Substitutions in a nanobody against a Rap1a domain protein

The starting design is a 126-residue nanobody with no reliably predicted position on its target, a Rap1a immunity protein domain-containing protein from Methylococcaceae. All structures and outcomes here are computed predictions, plausible but untested by experiment.

Target sequence: MKASKLILIATMLMPISANAGFNAFINGQKLHDKSTAYKSGDIDNAELYDAGAYVYYVMGVVDATIGSGLFCPQNITSDQAANVVSKYLNEHPELWSSSADSLVKAALMKEWPCPK

Starting design: EVQLVESGGGVVQPGGSLRLSCAASGFTFSNYAMYWYRQAAGIERELIASISSDGWILYVKSVKGRFTISRDNSENTMYLQMNSLRAEDTGLYYCAKNPRESLSPYMVLFRPLDYWGQGTLVTVSS

Residues are numbered sequentially along each chain, without an antibody numbering scheme. Each design is made from the incumbent, the best design so far, and compared with it. CDR2 and CDR3 are the binder's second and third variable loops.

1. After D54E+W56R in CDR2, how well does this binder bind? Prediction: Probably less well than the starting design, which remains the incumbent. An acidic side chain grows longer, and a broad aromatic ring gives way to a positive charge. Neither design has a dependable placement, so contacts cannot explain the drop, and neither substitution can be blamed alone.

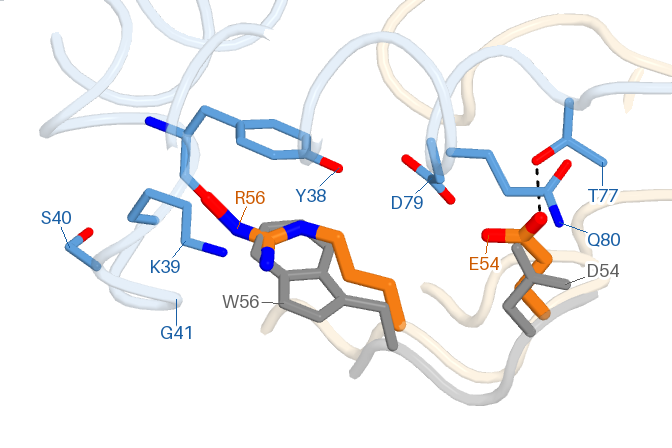
Binder substitutions D54E+W56R, with old side chains in gray, new ones in orange, and target residues including Y38, K39, T77 and D79 in blue. Here and below, any dashes link polar atoms that lie close in one sampled model; the description keeps to bonds found in a majority of the models.

2. Does Y106F+F110V in CDR3 improve affinity for the target? Prediction: No, affinity is expected to drop, and the incumbent stays. The binder loses a hydroxyl at 106 and trades a ring for a small branched side chain at 110. That leaves less to hydrogen-bond or pack with, but neither complex is certain enough to identify a lost contact.

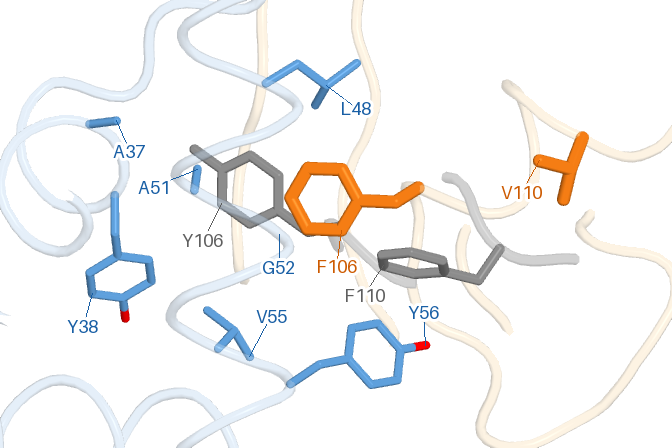
Binder substitutions Y106F+F110V, with target residues including Y38, L48, V55 and Y56.

3. Does S104H in CDR3 leave the target bound more firmly than the incumbent does? Prediction: No, the modelled hold is less firm, so serine stays. Histidine puts a bulkier ring in place of a small hydroxyl side chain. With the binder's position unresolved before and after, the cause is unclear.

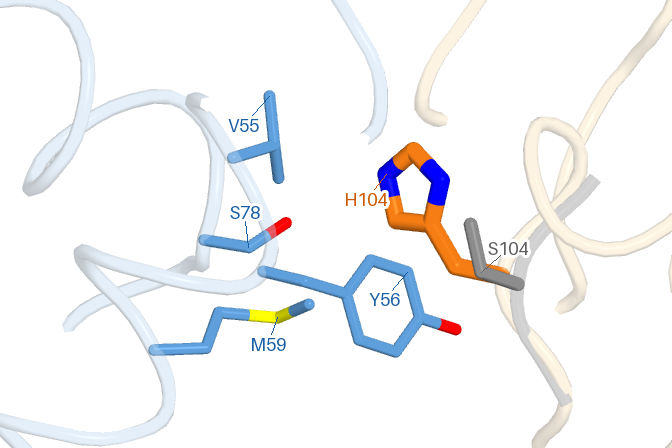
Binder substitution S104H, with the old binder overlaid on the new pose near target V55, Y56, M59 and S78.

4. With Y106F alone, how well does the binder bind? Prediction: Probably less well than before, and tyrosine is retained. This CDR3 substitution keeps the ring and removes only the hydroxyl, which suggests that the hydroxyl is useful. Neither design sits definitely enough to show a partner for it.

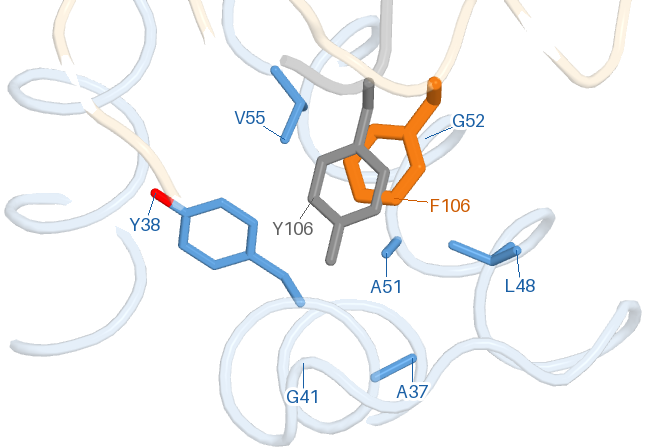
Binder substitution Y106F, with target residues including A37, Y38, L48 and A51.

5. Does S102Y in CDR3 raise the binder's affinity? Prediction: No, predicted affinity falls, and the substitution is set aside. Tyrosine still offers a hydroxyl, but carries it much farther from the backbone on a rigid ring. The bulk may be unwelcome, although there are no trustworthy contacts to confirm this.

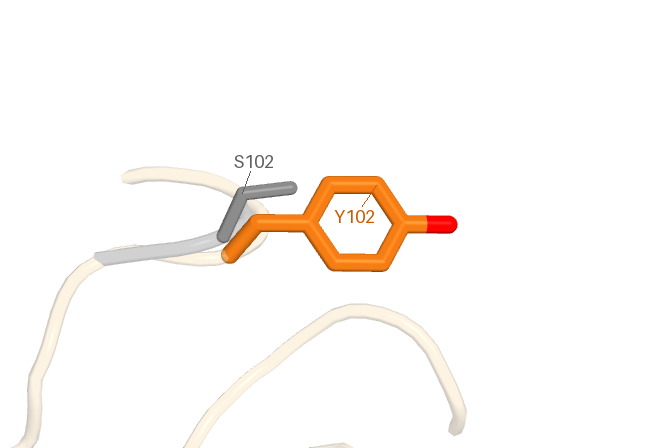
Binder substitution S102Y, with the old binder overlaid on the new pose and no target residue near enough to draw.

6. After D54G in CDR2, how well is the target bound? Prediction: Probably less well, so aspartate stays. Glycine removes a negative charge and lets the backbone move more freely. The binder's placement is uncertain in both versions, leaving it open whether either effect matters.

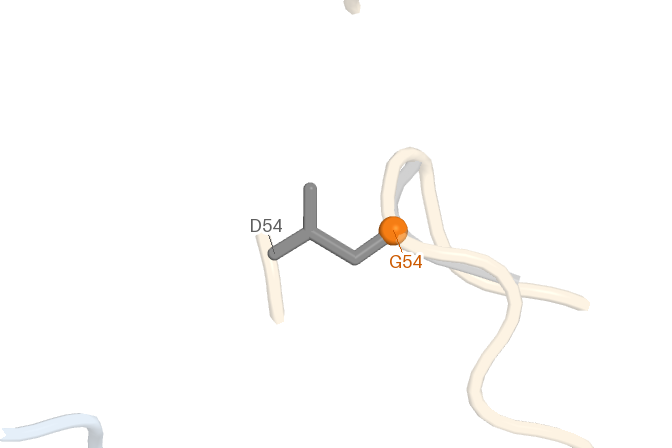
Binder substitution D54G, with the old binder superimposed on the new pose and no target residue within drawing range.

7. Does S104R in CDR3 improve affinity? Prediction: No, computed affinity drops, and the starting design is still the incumbent. Arginine is long and positively charged. Since histidine also fares worse here, the position may prefer a small side chain, though no dependable structure of these designs backs that inference.

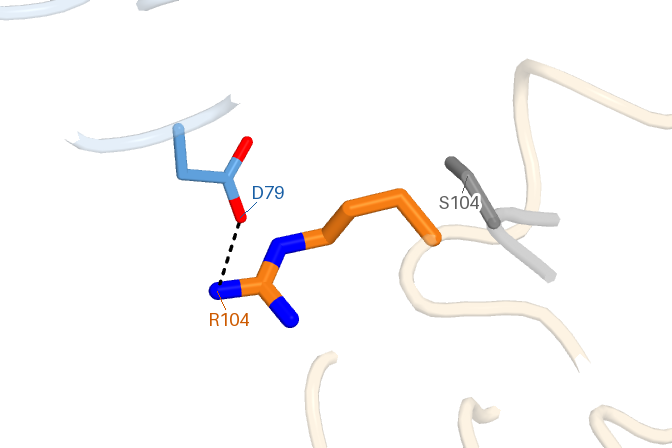
Binder substitution S104R near target D79, with the old binder overlaid on the new pose.

8. Does S102N+M107L in CDR3 hold the target more firmly than the incumbent does? Prediction: Yes, far more firmly as modelled, and this design becomes the incumbent. A binder that had no clear placement now has a defined one. Its N102 rests against target T77 and makes a backbone-to-backbone hydrogen bond with target S78. Its L107 packs against target G52, V55, Y56 and M59, a largely nonpolar helical face. Leucine, branched and less flexible than methionine, plausibly suits the space beside the target's glycine. The substitutions arrive together, however, so neither earns the credit alone.

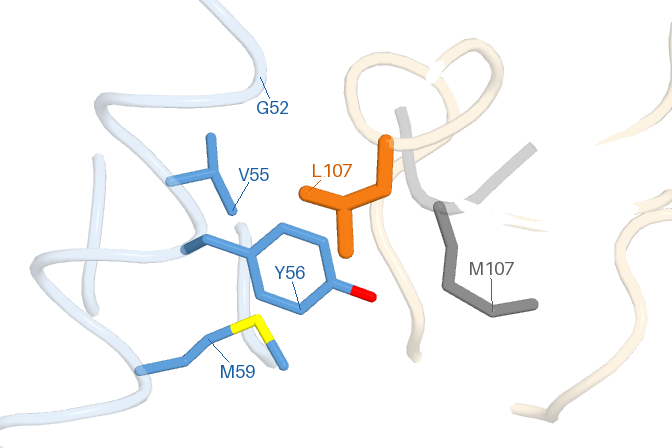
Binder substitution M107L, with target G52, V55, Y56 and M59.

9. After P105K in CDR3, how well does this binder bind? Prediction: Probably far less well, and proline is kept. Binder P105 only grazes target D79, yet with lysine the binder no longer has a reliable position. So slight a contact does not explain so large a loss. Proline restricts the backbone and may hold the loop in shape, a role lysine cannot fill even though its charge might seem to suit the nearby aspartate.

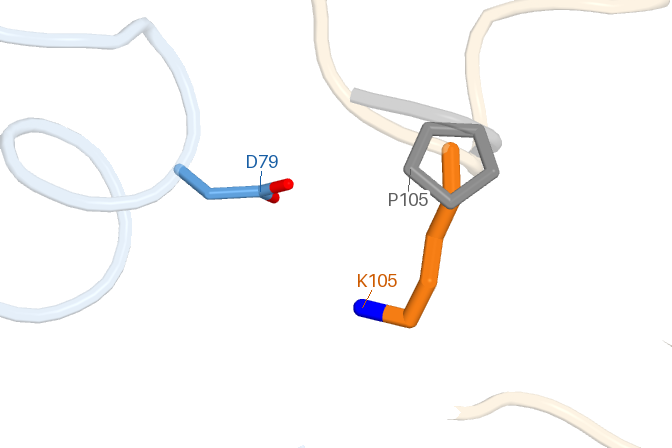
Binder substitution P105K beside target D79.

10. Does F110K in CDR3 improve affinity for the target? Prediction: No, expected affinity drops steeply, and the incumbent stands. Binder F110 lies against target Y49, G52, A53 and Y56, where small helical residues are flanked by aromatic ones. With lysine, the complex becomes uncertain. A flexible, charged side chain is probably a poor replacement for a flat hydrophobic ring on this surface.

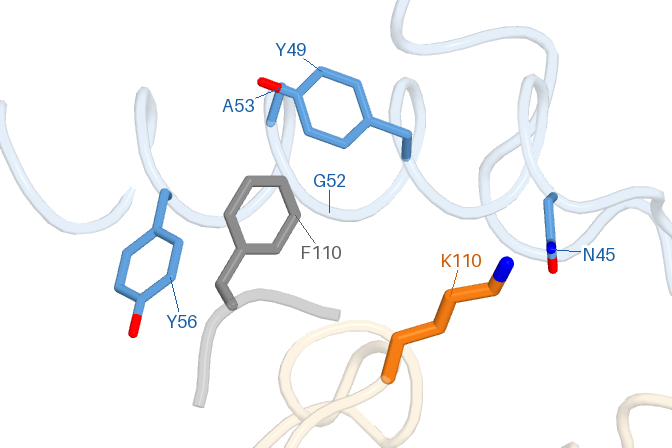
Binder substitution F110K, with the variant overlaid on the earlier pose near target N45, Y49, G52, A53 and Y56.

11. Does Y59W in CDR2 leave the target bound more firmly? Prediction: Yes, the computed grip is firmer, and W59 joins N102 and L107 in the incumbent. Binder Y59 makes a backbone-to-backbone hydrogen bond with target I43. Tryptophan keeps it, adds a similar bond with target G41, and packs against target D42. Because these bonds involve the main chain, the larger ring presumably helps them indirectly, by seating this stretch of the binder against the target's loop.

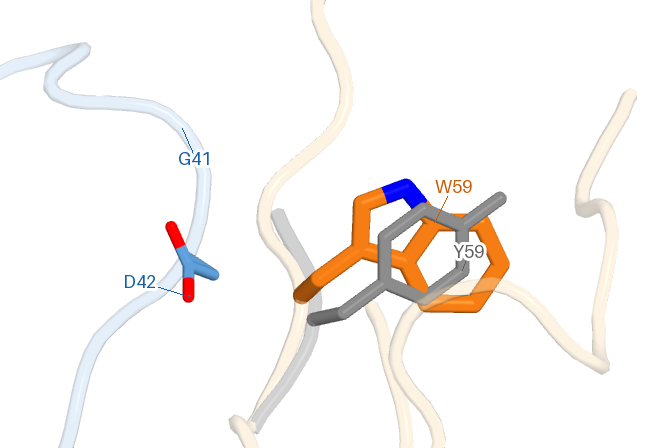
Binder substitution Y59W, with target G41 and D42.

12. After I57Q+L109V, in CDR2 and CDR3 respectively, how well does the binder bind? Prediction: Probably less well, so neither is carried forward. Binder I57 brushes target G41, whereas the polar glutamine finds no lasting contact. Binder V109 still meets target L48 and Y49, as leucine does, but has a shorter reach. Nearby, target L48 loses its contact with binder V108 and gains one with binder Y106. The hydrophobic packing may have shifted for the worse, but the substitutions' effects cannot be separated.

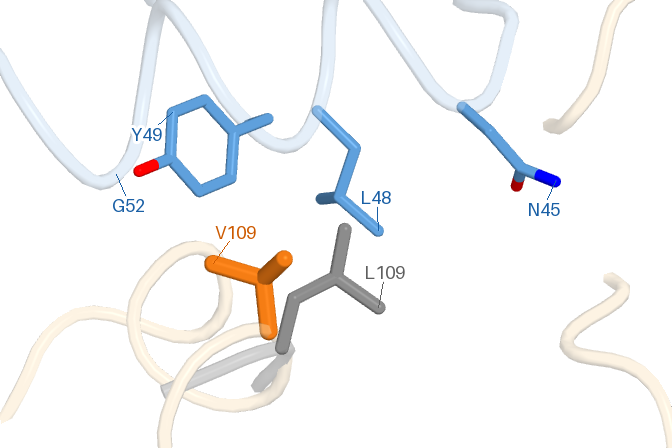
Binder substitution L109V, with target N45, L48, Y49 and G52.

13. Does L58M in CDR2 increase affinity? Prediction: No, predicted affinity is about steady, and the incumbent keeps leucine. Binder L58 rests on target I43, and the longer methionine reaches target L48 as well. Both side chains are hydrophobic and appear to suit the site. The added contact brings no clear benefit, perhaps because holding a flexible side chain still has its own cost.

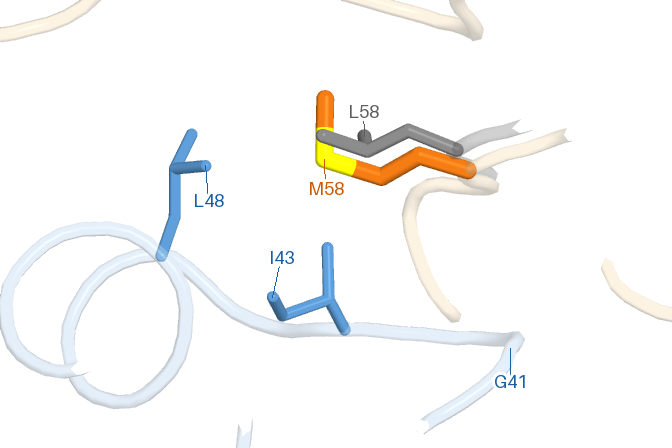
Binder substitution L58M, with target G41, I43 and L48.

14. Does R111L in CDR3 give a firmer hold than the incumbent has? Prediction: Yes, a firmer hold is expected, and this design becomes the incumbent. Binder R111 makes only glancing contact with target Y56, while leucine packs against it. A compact nonpolar side chain probably suits this aromatic residue better than a long charged one, and it extends the binder's hydrophobic run from L107 to F110.

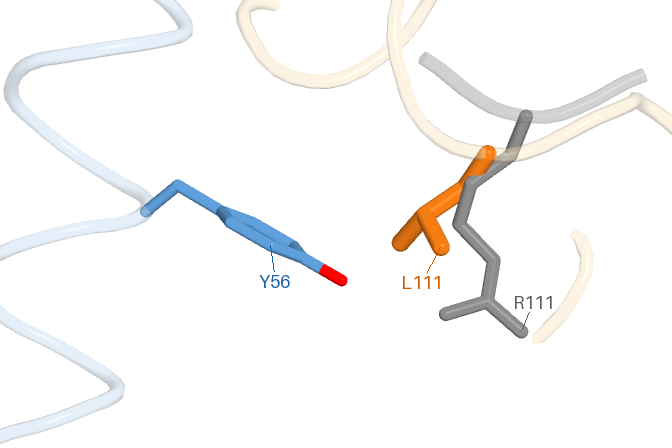
Binder substitution R111L beside target Y56.

15. After V108I+L111H in CDR3, how well does this binder bind? Prediction: Probably far less well, and the incumbent is unchanged. The larger isoleucine at 108 keeps valine's contact with target L48, but histidine at 111 gives up the packing on target Y56 and finds no stable partner. Binder F110 also loses target A53, while binder L103 gains a contact with target M59. A preference for nonpolar packing at 111 would fit both histidine and arginine, although the extra bulk at 108 may share the blame.

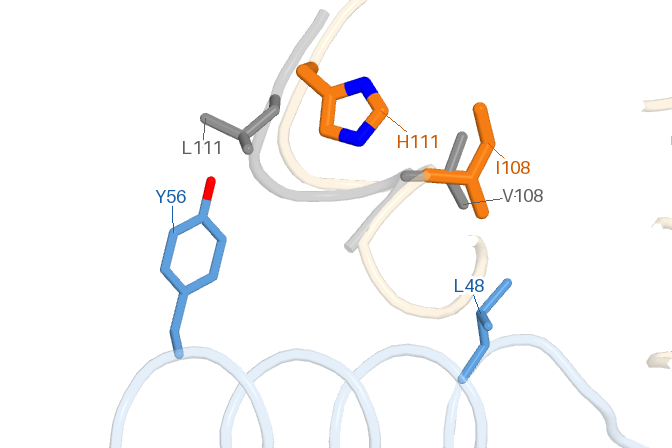
Binder substitutions V108I+L111H, with target L48 and Y56.

16. Does Y106M in CDR3 improve affinity? Prediction: No, modelled affinity drops, and tyrosine stays. Both side chains pack against target Y38, K39, I43 and A51, but only tyrosine hydrogen-bonds to the backbone of target K39. Phenylalanine also lacks the hydroxyl and fares worse in design 4, so that bond is a likely reason to prefer tyrosine. The loss of the ring may contribute here too.

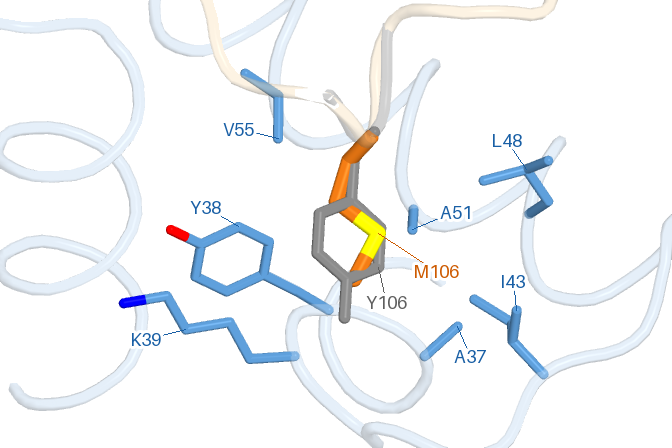
Binder substitution Y106M, with target residues including Y38, K39, I43 and A51.

The best overall is design 14, which carries Y59W+S102N+M107L+R111L. It is predicted to bind far better than the starting design, with a confidently modelled interface.

Final design: EVQLVESGGGVVQPGGSLRLSCAASGFTFSNYAMYWYRQAAGIERELIASISSDGWILWVKSVKGRFTISRDNSENTMYLQMNSLRAEDTGLYYCAKNPRENLSPYLVLFLPLDYWGQGTLVTVSS

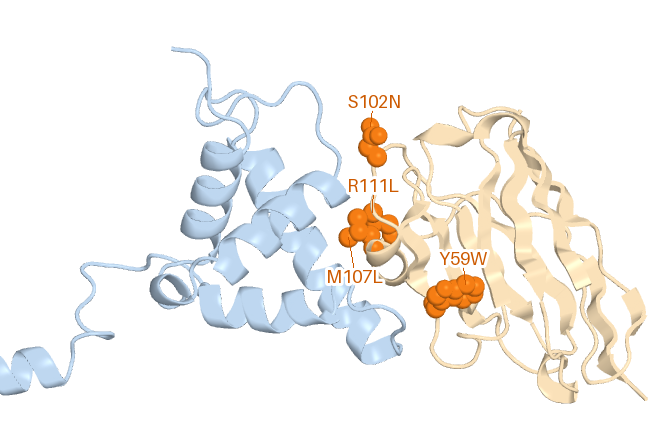
The whole final complex, with the target in pale blue, the binder in pale orange, and side chains that differ from the start as orange spheres.

The predictions favor a hydrophobic CDR3 stretch laid along the target's helical face from L48 to M59. Binder L107 covers target G52, V55, Y56 and M59, while binder V108 and L109 share target L48. The aromatic binder F110 lies on target Y49, G52 and A53, and the nonpolar binder L111 meets target Y56.

Around that patch, the favored contacts are more polar. Binder Y106 supplies a ring for packing and a hydroxyl for the backbone of target K39. Binder N102 and the small S104 hydrogen-bond with target S78, and S104 also bonds with target D79. In CDR2, position 58 accepts leucine or methionine against target I43, and tryptophan is preferred at 59, where it packs on target D42 and bonds to the backbone of target I43. The binder's framework adds salt bridges, from K61 to target D44 and E47 and from K64 to target D42, although no substitution tests them.

The predictions argue most strongly against lysine in place of binder P105 or F110, and against V108I+L111H. They also disfavor I57Q+L109V, arginine at 111 and removal of the hydroxyl at 106. With less structural support, they discourage bulky residues at 104, tyrosine at 102, glycine at 54 and D54E+W56R.